# What Makes a Better Binder for a MaoC-like Domain-Containing Protein

The target is a MaoC-like domain-containing protein.

Target sequence: MTPTKPRPTTAHIVLDKTFSQADFDAFARLSGDDNPIHVDPDFAAGTRFAKTVAHGALLCSVLRGLVAQIRPAARQIRQDTQYPAPSPVGEPLRFEAETTGETPDGMVIALKVTRLGDGVVTCLGQTEVTA

Starting design: RDLHPIIRLRIEEEEQADGRTHVRVYANGRLWAQGPVSAEELAEADALMASLMTGDALENIEDRAPQALDFDSRRGSSSLSAFYPRLERV

The predicted pose of the binder on its target:
Amino acid sequence: MTPTKPRPTTAHIVLDKTFSQADFDAFARLSGDDNPIHVDPDFAAGTRFAKTVAHGALLCSVLRGLVAQIRPAARQIRQDTQYPAPSPVGEPLRFEAETTGETPDGMVIALKVTRLGDGVVTCLGQTEVTA
Amino acid sequence: RDLHPIIRLRIEEEEQADGRTHVRVYANGRLWAQGPVSAEELAEADALMASLMTGDALENIEDRAPQALDFDSRRGSSSLSAFYPRLERV
């Protein structure tokens, strides 16, 4: 059987992941972003977050890894993400990337991070990548 | 001082005629940083992002790029510098 036309790649990739404080500390050293909300549990305990929270860039890094599984050679054209709630240390998180459309230049992939303990969305948005 | 994290992040990446990519990062609606990024830098960022999907990758990150981390004194919004170390803050 021979395919009669190419098909666009469609996918929904899900990854469950929990970060430790050591993970946050390592990312802070890598990124240079040592804001105490990410790396100082005593500081975080005095805030409305109560615990240290993930860098937004760390969440994006995991999501971009899922995007690469959908489109390994693609390059990002744009990303637009919001962070409506924190992703605390030790919290099981669900990362999702799902194809939602095509553009003349590529593909739109929806991005989402959800806290599994209470269902709160901590990152929501999309990226557009090349074909 | 404002301790709010970045609530919204928008990144625009435009390929240039010389093969580099001009990256603009908007934080909370304001242009935060921009600049050219080479194809090699983008490939390194993609590899780093892929490695972060595993738990063991974070231990190796400190070994791979310790000298590239110029921290912006404006806390809470500089973590993208791990991936785009030559972007200029606005």
């Amino acid at each position: 059987m021979t395919p009669t036309k190419p098909r666009p790649t469609t996918a929904h990739i899900v990854l469950d992941k929990t970060f430790s404080q050591a993970d946050f500390d390592a990312f802070a050293r890598l990124s240079g972003d040592d804001n105490p909300i990410h790396v100082d549990p005593d500081f975080a305990a005095g805030t409305r977050f109560a615990k240290t929270v993930a860098h937004g860039a760390l969440l994006c890094s995991v999501l971009r890894g899922l995007v690469a599984q959908i489109r390994p050679a693609a390059r990002q054209i744009r990303q637009d993400t919001q962070y409506p709630a924190p992703s605390p240390v030790g919290e099981p998180l669900r990362f999702e990337a799902e194809t939602t459309g095509e553009t003349p230049d590529g593909m739109v992939i929806a991005l989402k991070v959800t806290r599994l303990g209470d269902g709160v969305v901590t990152c929501l948005g999309q990226t557009e990548v090349t074909a | 001082r404002d301790l709010h994290p970045i609530i919204r992040l928008r990144i625009e990446e435009e390929e240039q005629a010389d093969g580099r990519t001009h990256v603009r990062v908007y934080a909370n609606g304001r242009l935060w940083a921009q600049g050219p990024v080479s194809a090699e830098e983008l490939a390194e960022a993609d590899a780093l992002m892929a490695s972060l999907m595993t738990g063991d990758a974070l231990e190796n990150i400190e070994d791979r790029a310790p000298q590239a981390l110029d921290f912006d004194s404006r806390r809470g919004s500089s973590s993208l510098s791990a991936f785009y170390p030559r972007l200029e803050r606005v």

Everything that follows, structures and rankings alike, was computed from predicted interfaces and has not been measured.

## 1. I7→F

The first candidate carried one substitution, I7→F, in the binder loop just before its first strand. It ranked better than the starting design and became the current lead. I7 had met the target only through a backbone-to-backbone hydrogen bond with Y83. F7 kept that bond and also laid its side chain against Y83. Two aromatic rings can pack well together, which probably helped. Elsewhere, binder residue D46 lost its salt bridge with the target's R64, so the gain did not depend on that contact.

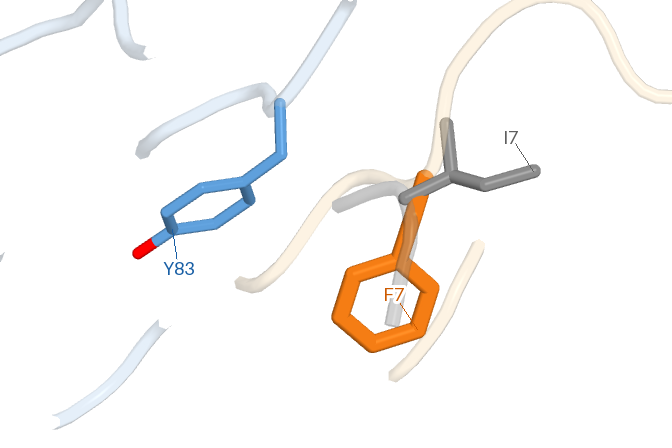
Close-up of I7→F, with the old side chain in gray, the new one in orange and target residue Y83 in blue. Dashes in these pictures mark polar contacts in a single prediction; the discussion ignores those that don't recur across predictions.

## 2. I11→L, E12→Q and E13→A

Next came three neighboring substitutions on the binder's first strand: I11→L, E12→Q and E13→A. This candidate ranked far worse, and the current lead stayed in place. L11 kept the backbone pairing with target residue Q79 but lost the side-chain packing there. E12 had formed a salt bridge with R78, while Q12 only grazed R78 and I77. E13 had hydrogen-bonded to Q76; A13 gave that up, though it kept its backbone pairing with I77 and rested against it. Replacing charged E12 with neutral glutamine removed an attraction to R78, a likely part of the loss. With three changes at once, the share of each stays unknown.

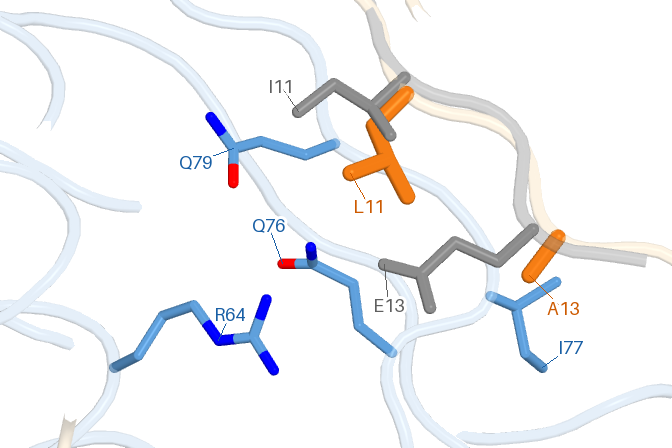
Close-up of I11→L and E13→A, with target residues R64, Q76, I77 and Q79.

## 3. M49→L and F71→L

This candidate paired M49→L, on the binder's first helix, with F71→L, in the long loop that follows it. It ranked far worse than the current lead, which was kept. Yet L49 still sat against the target's S61 and even added R64. F71 had made only marginal contact with R29, L30 and G32, and L71 made none that lasted. On the second helix, A82 lost its contact with F27. These modest shifts do not explain so large a drop, and nothing here separates the two substitutions.

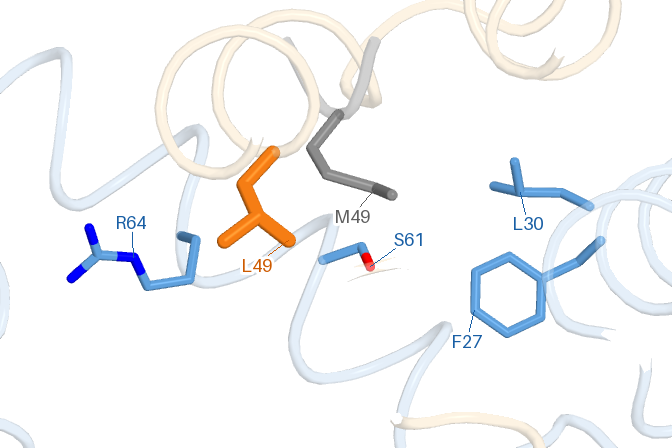
Close-up of M49→L, with target residues F27, L30, S61 and R64.

## 4. M53→A, R64→Y and R74→S

Three substitutions were combined here: M53→A on the first helix, and R64→Y and R74→S in the binder's long loop. The candidate ranked about level with the current lead and was not carried forward. M53 had reached L15, G65, L66 and Q69 on the target. The much smaller A53 only skimmed that surface. Binder positions 64 and 74 had no steady contact before or after. F83 did regain its packing against F27, but A82 lost its own contact there. Why the ranking held despite the lost methionine contacts is not clear from the interface.

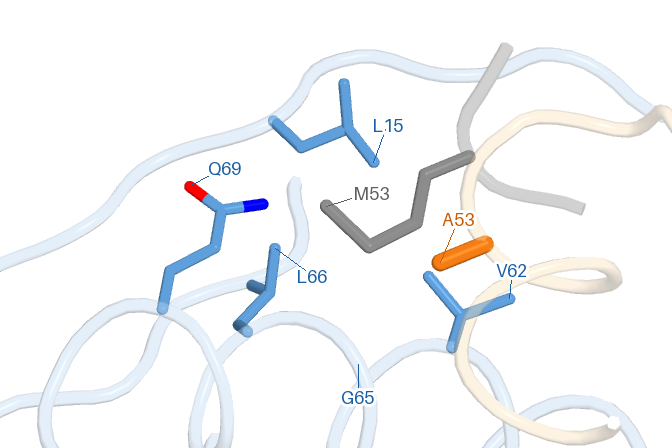
Close-up of M53→A, with target residues L15, V62, G65, L66 and Q69.

## 5. E13→F and R75→D

Now the first strand again, with E13→F, together with R75→D in the binder's long loop. The result was roughly a tie, so the current lead did not change. E13 had used a hydrogen bond to the target's Q76. F13 exchanged it for packing against both Q76 and I77, while the backbone pairing with I77 survived. Binder position 75 touched nothing steadily with either residue. A plausible reading is that the aromatic ring's hydrophobic contact with I77 made up for the lost polar one.

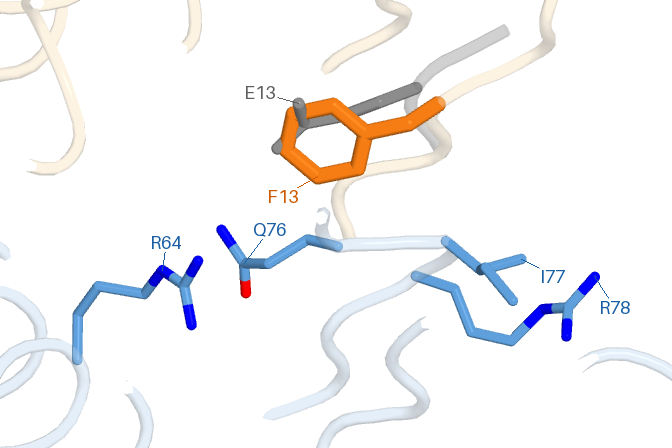
Close-up of E13→F, with target residues R64, Q76, I77 and R78.

## 6. S79→A and A82→N

Both substitutions in this candidate, S79→A and A82→N, fell on the binder's second helix. It ranked worse, leaving the current lead standing. The backbone at S79 had hydrogen-bonded to D33, and the residue had also rested against D33 and H55. A79 lost all of that and met F27 instead. A82 had nestled against F27, L30 and S31; N82 kept only S31, adding a hydrogen bond to its backbone. Polar asparagine is probably a poorer partner than alanine for hydrophobic F27 and L30, but the two changes cannot be told apart.

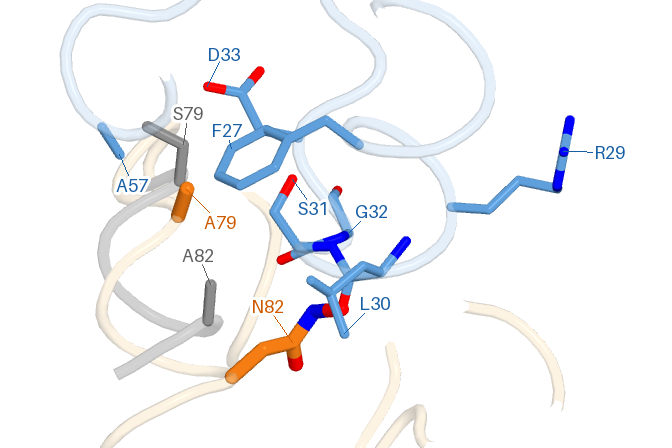
Close-up of S79→A and A82→N, with target residues F27, R29, L30, S31, G32, D33 and A57.

## 7. I6→E, E15→D and Y84→H

This candidate changed the edges of the interface: I6→E in the loop before the first strand, E15→D near that strand's end, and Y84→H after the second helix. It ranked worse than the current lead and was set aside. I6 had packed against Q82 and P84, and E6 lost both. D15 preserved the salt bridge with the target's R75, as expected from its matching charge. Y84 had hydrogen-bonded to the target's R64, whereas H84 made no steady contact. Swapping hydrophobic isoleucine for a charged residue beside P84 may have hurt, although the loss of Y84's bond is an equally open explanation.

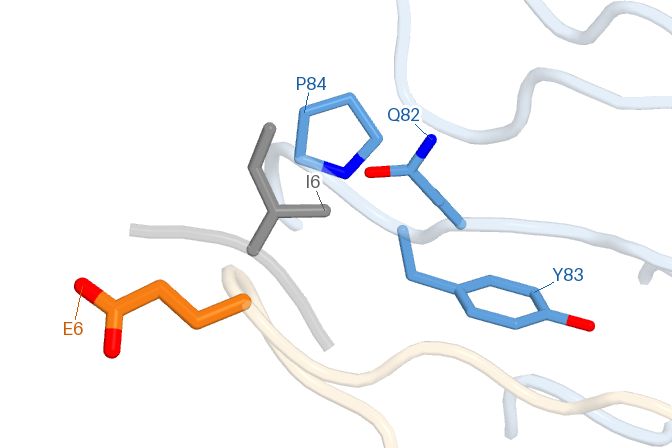
Close-up of I6→E, with target residues Q82, Y83 and P84.

## 8. F7→R, E13→F and I61→P

Three substitutions arrived together: F7→R before the first strand, E13→F on it, and I61→P in the long loop. The candidate ranked better and became the current lead. R7 gave up the ring contact with Y83 but kept the backbone pairing. F13 again traded its hydrogen bond to Q76 for packing on Q76 and I77. P61 held on to A26 and let go of L30. Around them, R10 met D80, D46 regained its salt bridge with the target's R64, and L52 reached F27, while I6, I11 and M53 each lost a contact. E13→F had only tied in its earlier pairing, so the improvement belongs to the combination.

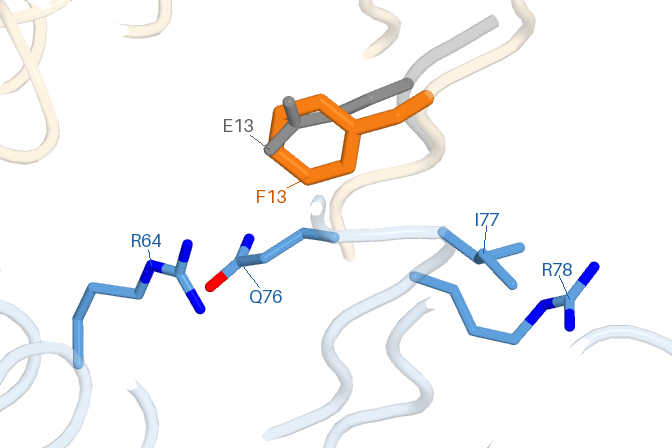
Close-up of E13→F, with target residues R64, Q76, I77 and R78.

## 9. R7→V, D46→W and L58→K

Here R7→V changed the loop before the first strand, D46→W the first helix, and L58→K the loop beyond that helix. The candidate ranked far worse, so the current lead remained. V7 lost the backbone pairing with Y83. W46 gave up the salt bridge with the target's R64 and lay against V67, A68 and Q76 instead. L58 had been buried against D23, A26 and F27, and K58 found no steady partner at all. A charged lysine is likely a poor substitute for leucine beside A26 and F27, but all three positions lost something.

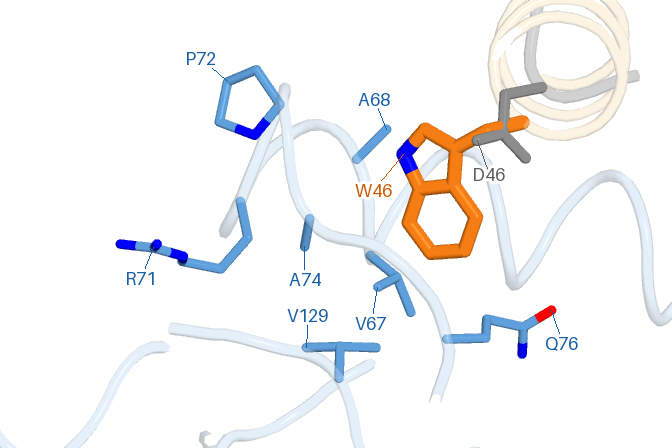
Close-up of D46→W, with target residues V67, A68, R71, P72, A74, Q76 and V129.

## 10. L52→F

A single substitution followed on the first helix, L52→F. It ranked about the same as the current lead, which was retained. L52 had packed against F27, L30 and S61. F52 kept all three and added L58 of the target. The binder's own L58, meanwhile, lost its contact with A26. Both side chains are large and hydrophobic, which probably explains why this patch accepted either one.

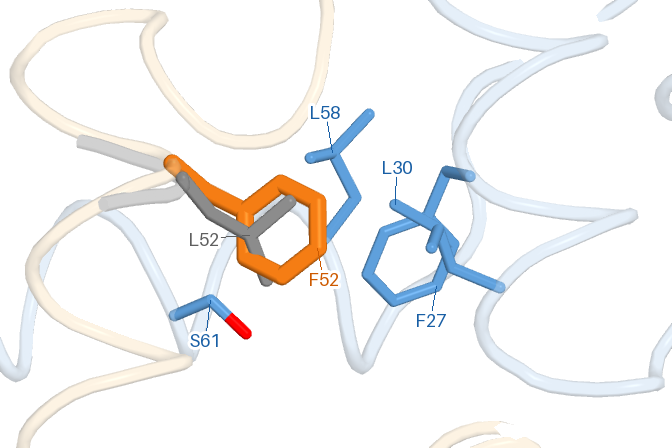
Close-up of L52→F, with target residues F27, L30, L58 and S61.

## 11. E12→Y and S81→Y

Two tyrosines went in together: E12→Y on the first strand and S81→Y on the second helix. This candidate ranked better and took over as the current lead. E12 had held R78 through a salt bridge; Y12 packed against the same arginine instead. Position 81 showed no steady contact with the target before or after. An aromatic ring can sit favorably against an arginine side chain, so Y12 offers a reasonable explanation, though S81→Y was never tested apart from it.

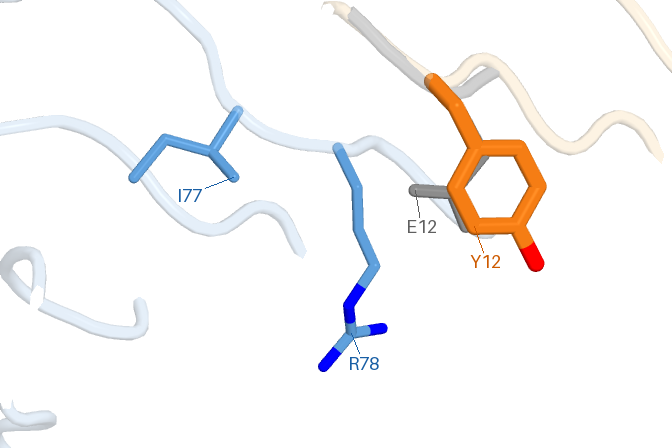
Close-up of E12→Y, with target residues I77 and R78.

## 12. L52→F, M53→A and L58→P

This candidate joined L52→F and M53→A on the first helix with L58→P in the loop after it. It ranked worse, and the current lead held. F52 kept F27, S61 and the target's L58, and added L30. A53 lost L66 and the backbone hydrogen bond to K17. P58 moved to L30, abandoning D23, A26 and F27. Nearby, P61 lost A26 and E62 lost its salt bridge with R29. Since L52→F alone had been neutral, the other two substitutions are the likelier sources of harm, perhaps through their smaller side chains.

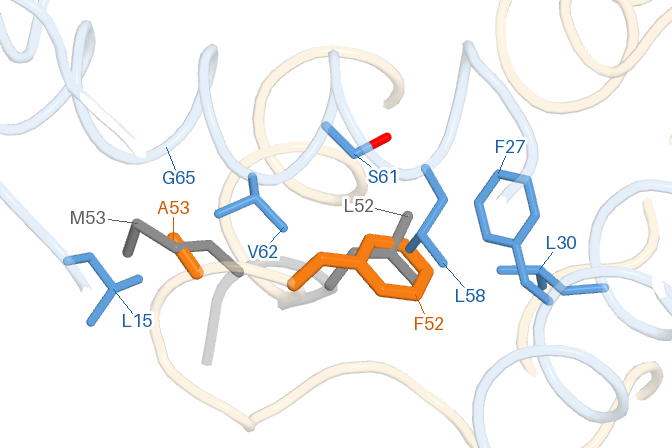
Close-up of L52→F and M53→A, with target residues L15, F27, L30, L58, S61, V62 and G65.

## 13. E62→D

Just one residue changed here, E62→D, in the binder's long loop. The candidate ranked level with the current lead, which was not replaced. E62 had formed a salt bridge with R29, and D62 formed it too. Both side chains carry a negative charge, and that shared feature is probably what mattered to R29.

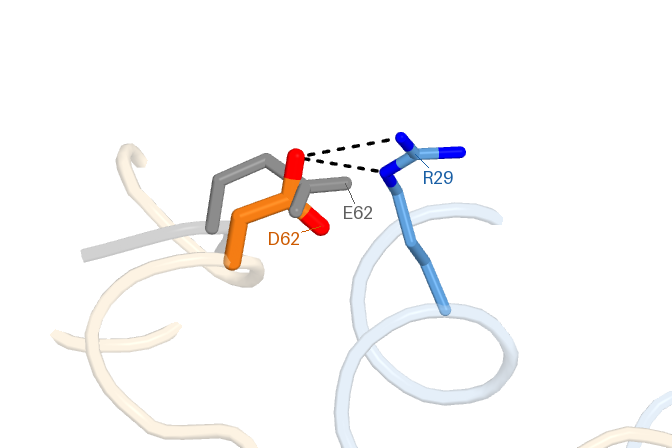
Close-up of E62→D, with target residue R29.

## 14. L52→G and F71→L

L52→G on the first helix was combined with F71→L in the long loop. The candidate ranked far worse, and the current lead was kept. L52 had filled a space beside F27, S61 and the target's L58; G52 touched none of them. Its neighbor M53 picked up S61 but lost L66 and the backbone bond to K17. L71 merely brushed S31 and G32. Glycine has no side chain with which to cover this hydrophobic patch, a probable cause of the fall, although F71→L had also been present in an earlier large loss.

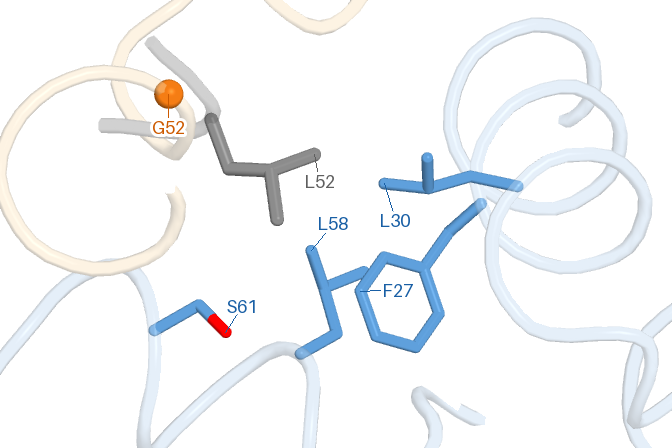
Close-up of L52→G, with target residues F27, L30, L58 and S61.

## 15. M53→A

M53→A now came back by itself, on the first helix. It ranked worse than the current lead and was dropped. M53 had packed against V62, G65 and L66 while its backbone hydrogen-bonded to K17. A53 kept only V62, and E62 lost its salt bridge with R29 as well. Alanine's shorter side chain probably covers too little of this surface. The earlier tie came on a different background, alongside other substitutions.

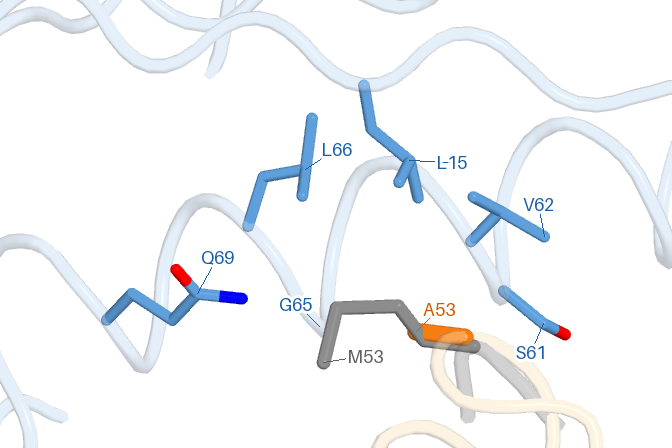
Close-up of M53→A, with target residues L15, S61, V62, G65, L66 and Q69.

## 16. R10→S, E15→P and E62→D

The last candidate combined R10→S and E15→P on the first strand with E62→D in the long loop. It ranked about the same, so the current lead was unchanged. R10 had packed against D80, and S10 hydrogen-bonded to it instead. P15 replaced a salt bridge with the target's R75 by a passing touch. D62 kept its salt bridge with R29. R8 lost its own salt bridge with D80. The retained polar link at position 10 may have softened these losses, but the contacts do not settle it.

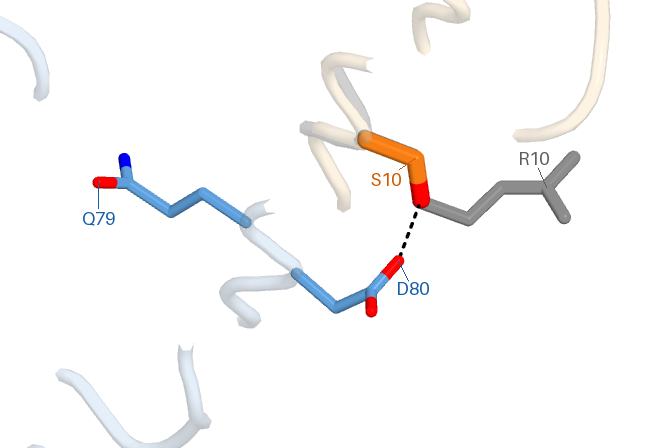
Close-up of R10→S, with target residues Q79 and D80.

## The final design

The overall best was the eleventh candidate, which ranked far better than the starting design by prediction. It differed from the start by I7→R, E12→Y, E13→F, I61→P and S81→Y.

Final design: RDLHPIRRLRIYFEEQADGRTHVRVYANGRLWAQGPVSAEELAEADALMASLMTGDALENPEDRAPQALDFDSRRGSSSLYAFYPRLERV

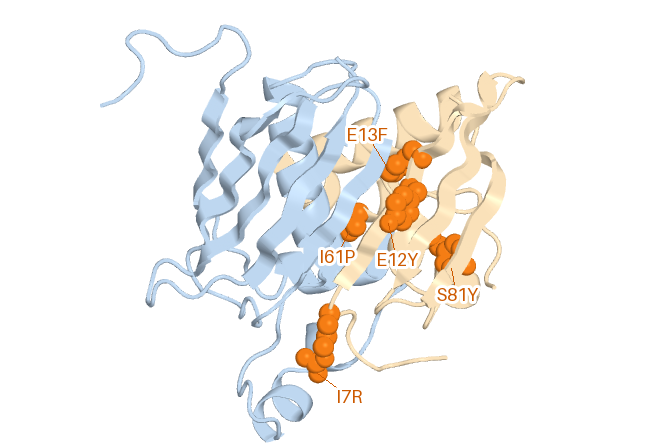
The whole final complex, with the target in pale blue, the binder in pale orange and the side chains that differ from the start as orange spheres.

## What this target wants from a binder

The predictions favor a hydrophobic core on the binder's first helix. Position 52 wants a large hydrophobic side chain against F27 and S61: leucine and phenylalanine ranked alike, while glycine appeared in a far worse candidate. Methionine is the safer choice at 53, since alanine alone ranked worse, despite one earlier tie in a combination. Leucine at 58 looks valuable beside A26 and F27; lysine and proline there both came with losses, though never alone.

Along the first strand, backbone pairing with I77, Q79 and T81 supplies a frame, but keeping it did not rescue every candidate. Aromatic residues at 12 and 13, facing R78 and I77, belong to the best design, with their separate contributions unresolved. At position 7, phenylalanine beat isoleucine outright, and arginine later succeeded in company.

Charge matters at 62, where either acid can pair with R29. An acid at 46 can pair with the target's R64, but that contact came and went in better and worse candidates alike. On the second helix, small residues at 79 and 82 fit in the best design, and changing both together ranked worse.

What to avoid, then, is shrinking the side chains at 52 and 53. It also seems wise not to place charged or polar groups against hydrophobic surface at 6, 58 and 82, a more tentative lesson because those substitutions always came with others.